The target is a metal-sensing transcriptional repressor from Nocardioides.

Target sequence: MELQSEDISAVILRMKRAHGHLASVISMLETGVDDESALTQLAAVNKAISRSGYALVFHALHVRSGDPVVDTDELKRIEKLFLSLA

Starting antibody Fv (each chain numbered sequentially; its residues are marked HC or LC, the target's are unmarked): VH: QVQLVQSGAEVKKPGASVKVSCKASGYLSDDDYINWVRQATGQGLEWMGGMNFEYGNAGYAQKFQGRVTMTTNTAISTAYMELSSLRSEDTAVYYCVREEFIEEGGGEVVLSDPWGQGTLVTVSS VL: QSVLTQPPSASGTPGQRVTISCSGSSSNSGLIGMSWYQQLPGTAPKLLIYSHNRRASGVPDRFSGSKSGTSASLAIGGLQSEDEADYYCAALDDNDPLSFVFGGGTRLTVL

The two are predicted to dock like this:
């Protein structure tokens, strides 16, 4: 089993679900659904996107955890990216 | 640990609507979806759609788009599925079930145990 | 969209091993995951297998799943009379939009 391939596939699936949800919100706005409903759904989309980003960060860290030589600058760059998702 | 209890059997006339409830006991997170699956007598399982329990966003199977609405009342931990413009072929047992996202193995969605007990909806002429 | 095809029936005698197949059709490249469900007469379905070959909690190890190319299989070893049920495969279909798909079901008879 190729762990790296399976990890990224799960991240991609999370992103696909968020993308489908966003498309639904756009359709709600196009058909004139009330603003509160659309905003509630958009908040859920934002959360799903953030969770996809967290999963991507975990994938990046997991790939590097098998490395016998720690690249602290690269880890700091990944940490900075993780914090930017907040 | 989550239990799903559905509303009782219904008899409807063609053209009417039906609204089936699914009450959850136990914890549901804001990432949990409730799915609806139906089964006509002697037939296989048919997915109708799924809805995030907390936020109420729903995705519907194309076959039911325009006739099905899924909603939630989080204050009483209850999900609803409403099917309109009923026809005789809508006679079926309707199940609610919790969706689980499985991270391992490349990602996957499964319908977790337990399922609701099922609600028979009969559409009679 | 994607169709998951199962034989409508299967049979075996107690103690034998039975295999139930599940194969996708023209949209197979969009199918994600594979799970199997058991439905005893008059009851709701129950998850047996997920991720092609992983057993759900509480499922006996005589139930196993496998994948070969675009086909999946459920195998039941040491067949018992209580295994008489309907069995469904299922997967997420990545055709736009995402949807969940069941196979047509296989009725297993224990002779």
């Amino acid at each position: 089993m190729e762990l790296q391939s399976e990890d990224i596939s799960a991240v991609i699936l999370r992103m696909k679900r968020a993308h489908g949800h966003l498309a639904s919100v756009i359709s709600m706005l196009e058909t004139g659904v009330d603003d509160e409903s659309a905003l509630t759904q958009l908040a859920a989309v934002n959360k799903a996107i953030s969770r996809s980003g967290y999963a991507l960060v975990f994938h990046a860290l997991h790939v590097r955890s098998g490395d016998p030589v720690v690249d602290t600058d690269e880890l700091k760059r990944i940490e900075k990216l993780f914090l930017s998702l907040a | 640990q989550v239990q799903l209890v559905q509303s009782g059997a219904e008899v409807k006339k063609p053209g009417a609507s039906v609204k089936v409830s699914c009450k959850a006991s136990g914890y549901l997170s804001d990432d949990d979806y409730i799915n609806w699956v139906r089964q006509a007598t002697g037939q296989g399982l048919e997915w109708m759609g799924g809805m995030n329990f907390e936020y109420g966003n729903a995705g519907y199977a194309q076959k039911f788009q325009g006739r099905v609405t899924m909603t939630t009342n989080t204050a009483i931990s209850t999900a609803y599925m409403e099917l309109s413009s009923l026809r005789s072929e809508d006679t079926a047992v309707y199940y609610c079930v919790r969706e689980e996202f499985i991270e391992e193995g490349g990602g996957e969605v499964v319908l977790s145990d337990p399922w609701g007990q099922g609600t028979l909806v009969t559409v009679s002429s | 969209q994607s169709v998951l095809t199962q034989p409508p029936s299967a049979s075996g005698t107690p103690g034998q091993r039975v295999t139930i197949s599940c194969s996708g059709s023209s949209s197979n490249s969009g199918l994600i995951g594979m799970s199997w469900y058991q439905q005893l007469p008059g009851t709701a379905p129950k998850l047996l297998i997920y991720s092609h070959n992983r057993r759900a909690s509480g499922v006996p190890d005589r139930f196993s799943g496998s994948k070969s190319g675009t086909s999946a299989s459920l195998a039941i070893g040491g067949l018992q009379s209580e295994d008489e049920a309907d069995y469904y495969c299922a997967a997420l279909d990545d055709n736009d939009p995402l949807s969940f798909v069941f196979g047509g079901g296989t009725r297993l008879t224990v002779l």

All structures and effects here are computed predictions, judged at the binding interface, and none is measured.

## Variant 1: HC D31Y, HC E103Q

HC Asp31 in CDR-H1 forms a salt bridge with target Arg51, and HC Glu103 in CDR-H3 forms one with Arg14. With both changes, predicted association is disfavored relative to the reference, the starting design. No reliable pose emerges, plausibly because two charge pairs disappear together.

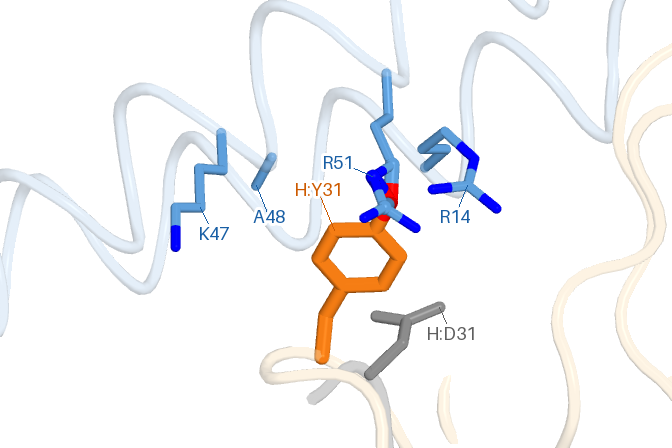
HC D31Y near Arg14 and Arg51, with the old side chain gray, the new one orange and target residues blue. These views use one predicted model apiece and draw its polar contacts as dashes; only those that persist from model to model count as bonds in the text.

## Variant 2: HC D31N, HC G105S

HC Asp31 pairs with Arg51, while HC Gly105 only grazes Glu6. Predicted binding goes down, and the model cannot place the antibody with confidence. Asparagine keeps aspartate's shape without its charge, which points to the salt bridge, though the serine could also contribute.

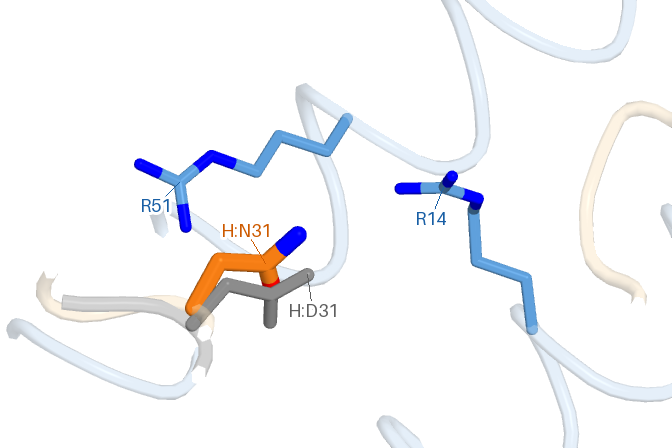
HC D31N with target Arg14 and Arg51.

## Variant 3: HC D31H, LC L98T

Alongside the Arg51 partner HC Asp31, this changes LC Leu98, which rests on Lys16 and Arg17. Our model suggests that the pair hinders recognition, again leaving the pose uncertain. An acid seems useful at HC 31, but none of these variants changes it alone.

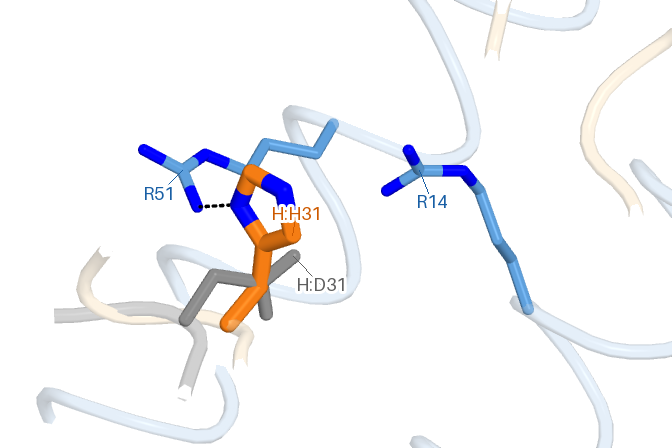
HC D31H with target Arg14 and Arg51.

## Variant 4: LC H52N

LC His52 in CDR-L2 has no consistent contact with the target. With asparagine there, predicted association is favored, and this becomes the reference.

LC Asn52 makes no steady contact either, so direct contacts don't explain the gain. Elsewhere, HC Tyr33 takes over a hydrogen bond to His21 from HC Asn57, which now bonds to the Gln41 backbone.

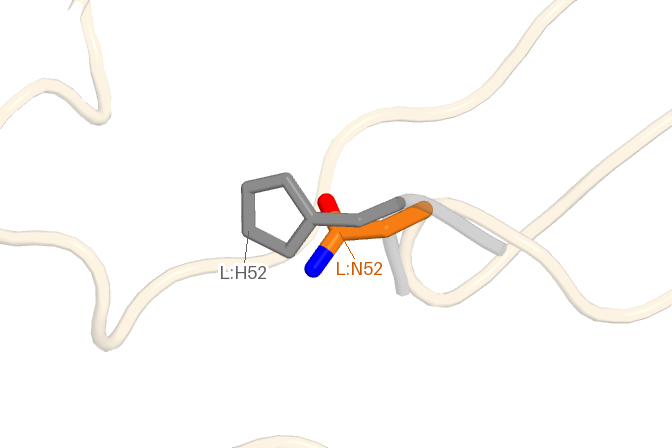
LC H52N, with no target residue close enough to draw.

## Variant 5: HC N57T

HC Asn57 in CDR-H2 lies against His21 and Gln41 and hydrogen-bonds to the latter's backbone. Binding is predicted to drop. Threonine keeps only the His21 contact, probably because its short, branched side chain cannot bridge both residues.

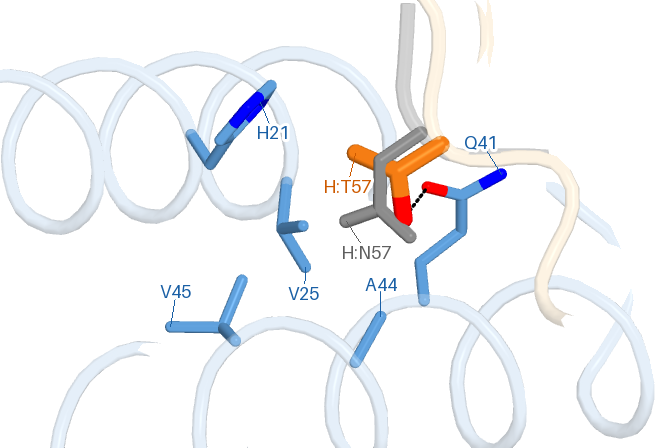
HC N57T near target His21 and Gln41.

## Variant 6: HC Y55F, LC L98S

HC Tyr55 covers Thr40 and Ala44, and LC Leu98 now touches Arg17, Gly20 and His21. The model suggests that these changes severely hinder recognition, and it finds no dependable pose. One removes a hydroxyl and the other a hydrophobic side chain, and either loss could be responsible.

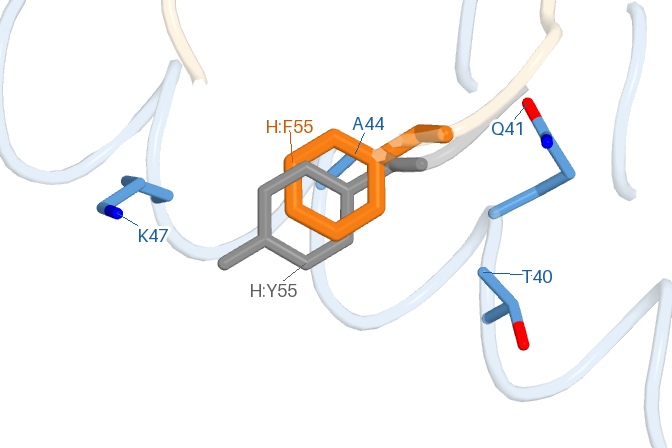
HC Y55F near target Thr40, Gln41, Ala44 and Lys47.

## Variant 7: HC Y55I, HC G106W

HC Tyr55 sits over Thr40 and Ala44, while HC Gly106 brushes Glu6, Ser9 and Ala10. Predicted association is strongly disfavored, with no trustworthy pose. Isoleucine may fit poorly where a flat ring lay, or tryptophan may crowd a loop that passes close to the target.

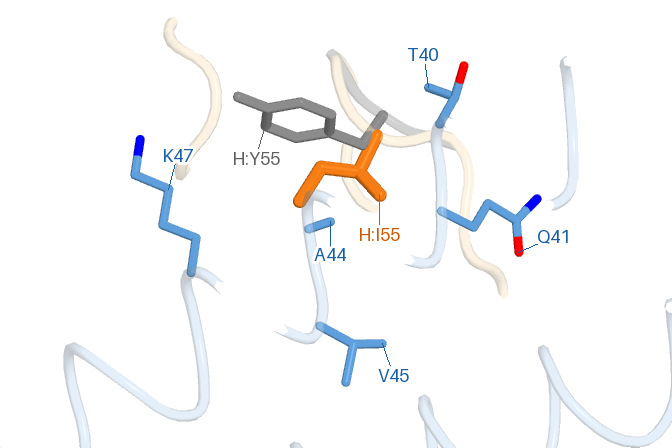
HC Y55I laid onto the earlier pose, near target Thr40, Gln41 and Ala44.

## Variant 8: HC G56L, HC F101E

HC Gly56 hydrogen-bonds through its backbone to Gln41, and HC Phe101 leans on Leu13 and Arg14. Predicted binding falls sharply, and the pose is unresolved. Glutamate might complement arginine, but it is a poor cover for leucine. Replacing the glycine may also strain CDR-H2.

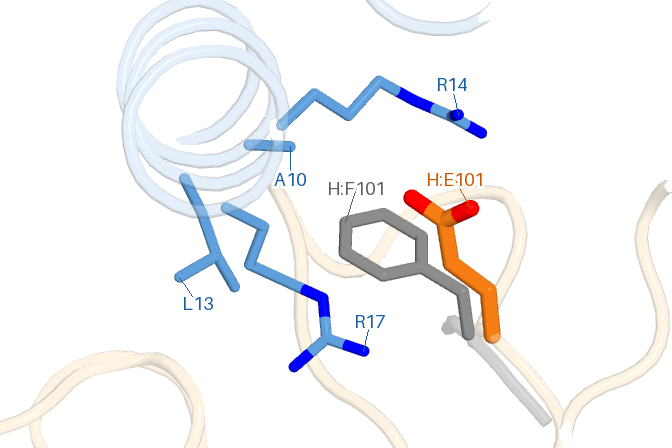
HC F101E laid onto the earlier pose, near target Ala10, Leu13, Arg14 and Arg17.

## Variant 9: HC G107I, LC D94L

HC Gly107 has only glancing contact with Ala10 and Leu13. LC Asp94, initially paired with Lys16, has no steady partner in the reference. Our model suggests that the two changes enhance recognition, and both carry forward.

The pose shifts. HC Ile107 meets Asp7 and His62, while LC Leu94 settles against Ile12, Leu13 and Lys16, with a backbone hydrogen bond to that lysine. HC Asp31 also gains a salt bridge with Arg14. Burying more nonpolar surface probably helps, though neither change can be credited alone.

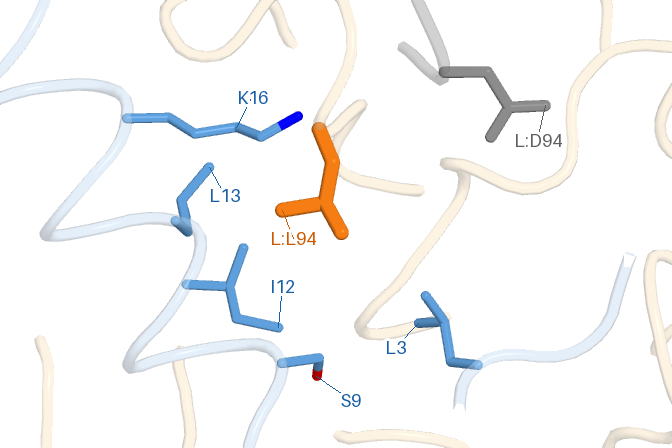
LC D94L with the old binder laid onto the new pose, near target Ile12, Leu13 and Lys16.

## Variant 10: HC N57Y, HC E103M

In the shifted pose, HC Asn57 touches only His21, and HC Glu103 lies against Phe58 with no salt bridge. For the binder carrying both changes, predicted association is favored, making it the new reference.

HC Tyr57 spreads over Gly20 and His21 and hydrogen-bonds to the His21 backbone. Glycine's lack of a side chain likely leaves room for the ring. HC Met103 keeps the Phe58 contact, and should suit an aromatic neighbor better than a carboxylate does. Either or both may supply the gain.

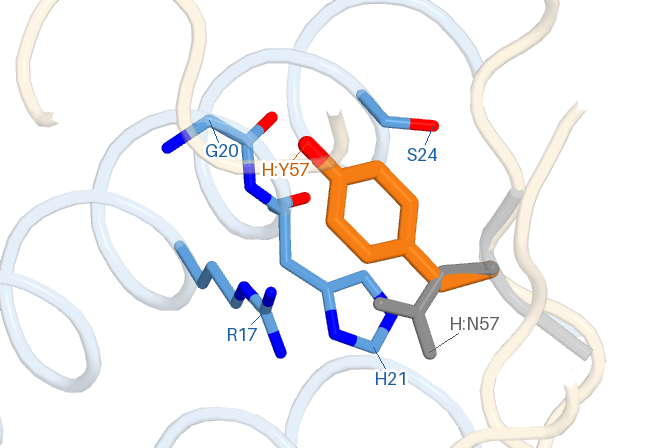
HC N57Y near target Gly20, His21 and Ser24.

## Variant 11: HC G105R

HC Gly105 now makes a backbone hydrogen bond to His62. Predicted binding stays about level, so the reference is kept. Arginine preserves that bond and adds no contact, suggesting that the main chain does the work here.

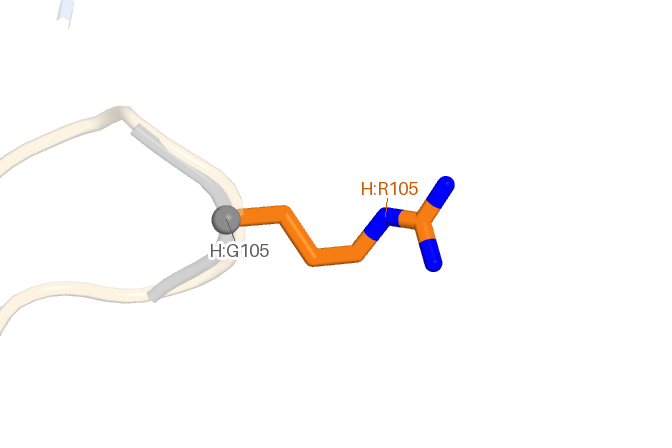
HC G105R, with no target residue close enough to draw.

## Variant 12: HC V109A, LC L94V

HC Val109 skims Ala10, while LC Leu94 fits against Ile12, Leu13 and Lys16. The model suggests that shortening both hinders recognition.

HC Ala109 just grazes Arg17. LC Val94 keeps Leu13 and Lys16 but trades Ile12 for Ser9, and the HC Gly105 bond to His62 disappears. Valine may be too short for this patch, though the alanine could share the blame.

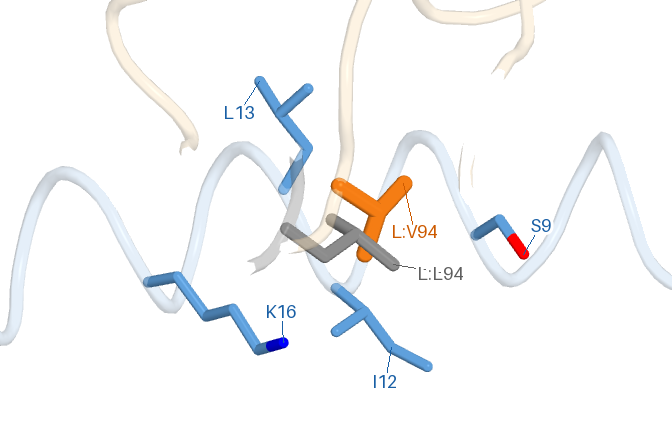
LC L94V near target Ser9, Ile12, Leu13 and Lys16.

## Variant 13: HC Y55H

HC Tyr55 contacts Thr40 and Ala44 and hydrogen-bonds to Lys47 and, through its backbone, to Gln41. With histidine, predicted association is on par with the reference, which stays in place.

Histidine retains Ala44 and the Gln41 bond, gains His21, and gives up Thr40 and Lys47. The Lys47 bond therefore looks dispensable, and a smaller polar ring seems sufficient.

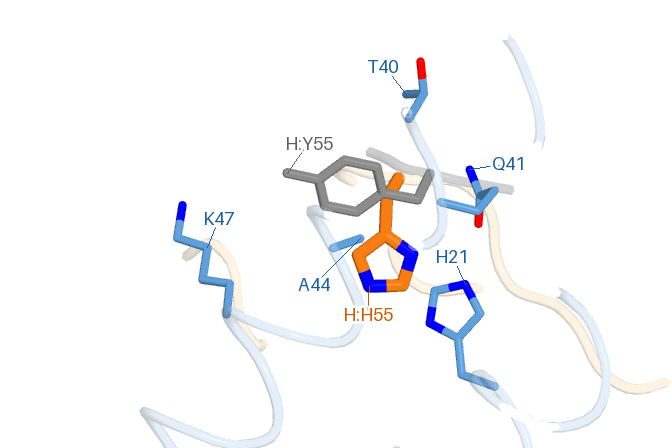
HC Y55H near target His21, Thr40, Gln41, Ala44 and Lys47.

## Variant 14: HC Y57F, HC V109L

HC Tyr57 covers Gly20 and His21 and bonds to the His21 backbone, while HC Val109 sits at the edge of Ala10. Predicted binding goes down steeply.

HC Phe57 keeps the packing and adds Ser24, but has no hydroxyl for the bond. HC Leu109 reaches Leu13, while HC Phe101 loses both Leu13 and Ala10. The missing hydroxyl, crowding within CDR-H3, or both could account for the drop.

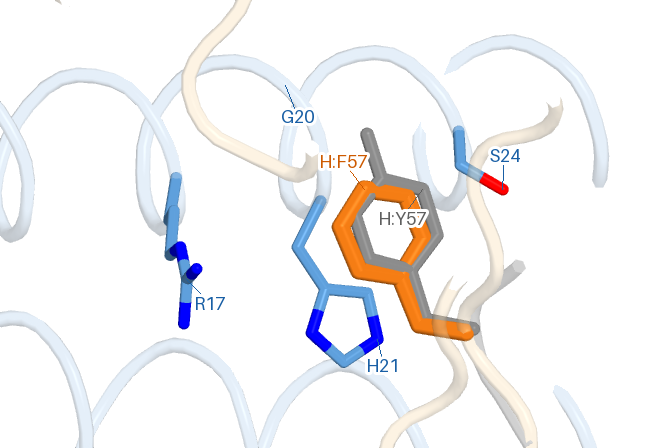
HC Y57F near target Gly20, His21 and Ser24.

## Variant 15: HC I107L

HC Ile107 rests against Asp7 and His62. Our model suggests that leucine greatly hinders recognition.

Leucine contacts Ala55 instead, HC Phe101 and HC Glu108 lose Ala10, and the HC Gly105 bond to His62 breaks. Since the two residues are isomers, shape is the likely cause: isoleucine's branch next to the backbone may hold CDR-H3 in position.

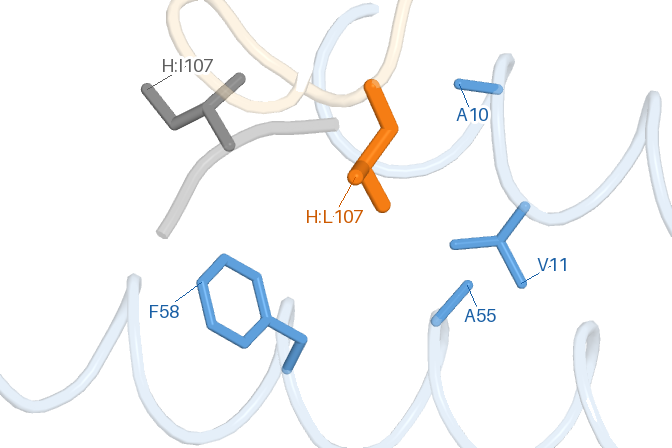
HC I107L with the old binder laid onto the new pose, near target Ala10, Val11, Ala55 and Phe58.

## Variant 16: HC D30K, LC L94W

HC Asp30 forms a salt bridge with Lys47, and LC Leu94 occupies the patch of Ile12, Leu13 and Lys16. Predicted association is disfavored relative to the reference.

HC Lys30 finds no steady partner, as expected of a positive charge near another lysine. LC Trp94 keeps Ile12 and Lys16 but loses Leu13 and the backbone bond, so it may be too bulky. The two effects cannot be separated.

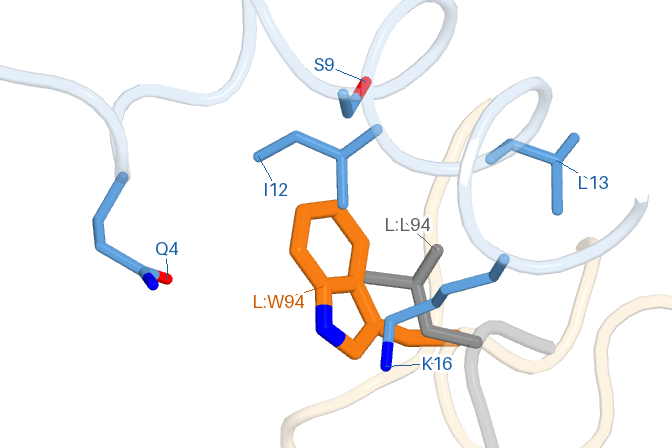
LC L94W near target Ile12, Leu13 and Lys16.

## Variant 17: HC Y57M, LC P97Y

HC Tyr57 lies across Gly20 and His21. LC Pro97 touches Lys16 and has a backbone hydrogen bond to Arg17. Predicted binding goes down.

HC Met57 contacts His21, Ser24 and Gln41 but loses Gly20 and the bond to the His21 backbone. LC Tyr97 meets Lys16, His19 and Gly20 and bonds to the Lys16 and Gly20 backbones, giving up Arg17. These additions may not repay the loss of the HC tyrosine or of proline's rigidity.

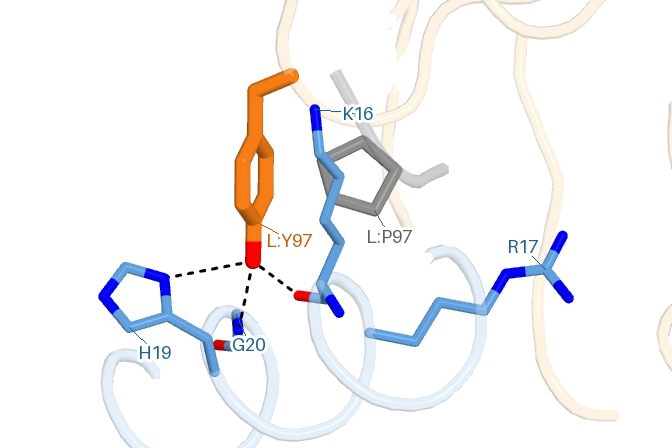
LC P97Y with the old binder laid onto the new pose, near target Lys16, Arg17, His19 and Gly20.

## What the predictions favor

The best design is variant 10, carrying HC N57Y, E103M and G107I with LC H52N and D94L. It is predicted to bind far better than the start, with a confidently modelled interface.

Final sequence: VH: QVQLVQSGAEVKKPGASVKVSCKASGYLSDDDYINWVRQATGQGLEWMGGMNFEYGYAGYAQKFQGRVTMTTNTAISTAYMELSSLRSEDTAVYYCVREEFIMEGGIEVVLSDPWGQGTLVTVSS VL: QSVLTQPPSASGTPGQRVTISCSGSSSNSGLIGMSWYQQLPGTAPKLLIYSNNRRASGVPDRFSGSKSGTSASLAIGGLQSEDEADYYCAALDLNDPLSFVFGGGTRLTVL

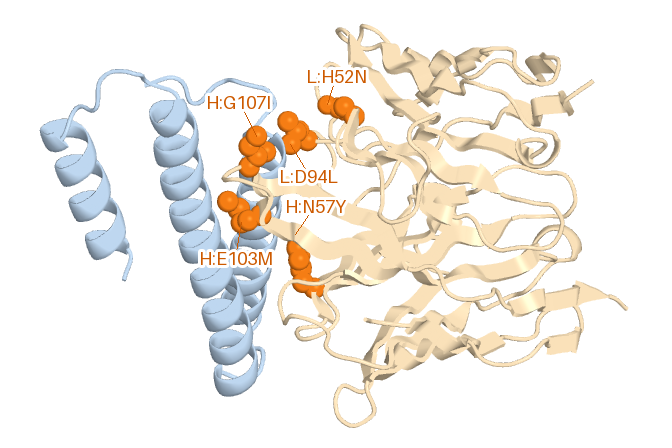
The final complex, with the target pale blue, the binder pale orange and changed side chains as orange spheres.

The predictions favor acids facing the target's basic residues: HC Asp30 at Lys47, HC Asp31 at Arg14 and Arg51, HC Glu99 at Arg17, and HC Glu108 at Arg14. Target Glu6 takes a salt bridge from LC Lys67 and, in this final pose, a hydrogen bond from LC Asn52.

The helix face around Ile12 and Leu13 suits nonpolar side chains, notably HC Phe101 and a medium-sized leucine at LC 94, with LC Leu98 nearby on Arg17. CDR-H3 does best with methionine at HC 103 against Phe58 and isoleucine at HC 107 against Asp7 and His62. CDR-H2 favors polar rings: tyrosine at HC 57 over Gly20 and His21, and tyrosine or histidine at HC 55 over Ala44.

The clearest thing to avoid is leucine at HC 107, and threonine at HC 57 also fares poorly. On the weaker evidence of paired changes, avoid removing the CDR-H1 acids, making HC 101 or LC 98 polar, resizing LC 94, or putting bulk on HC Gly56 and HC Gly106.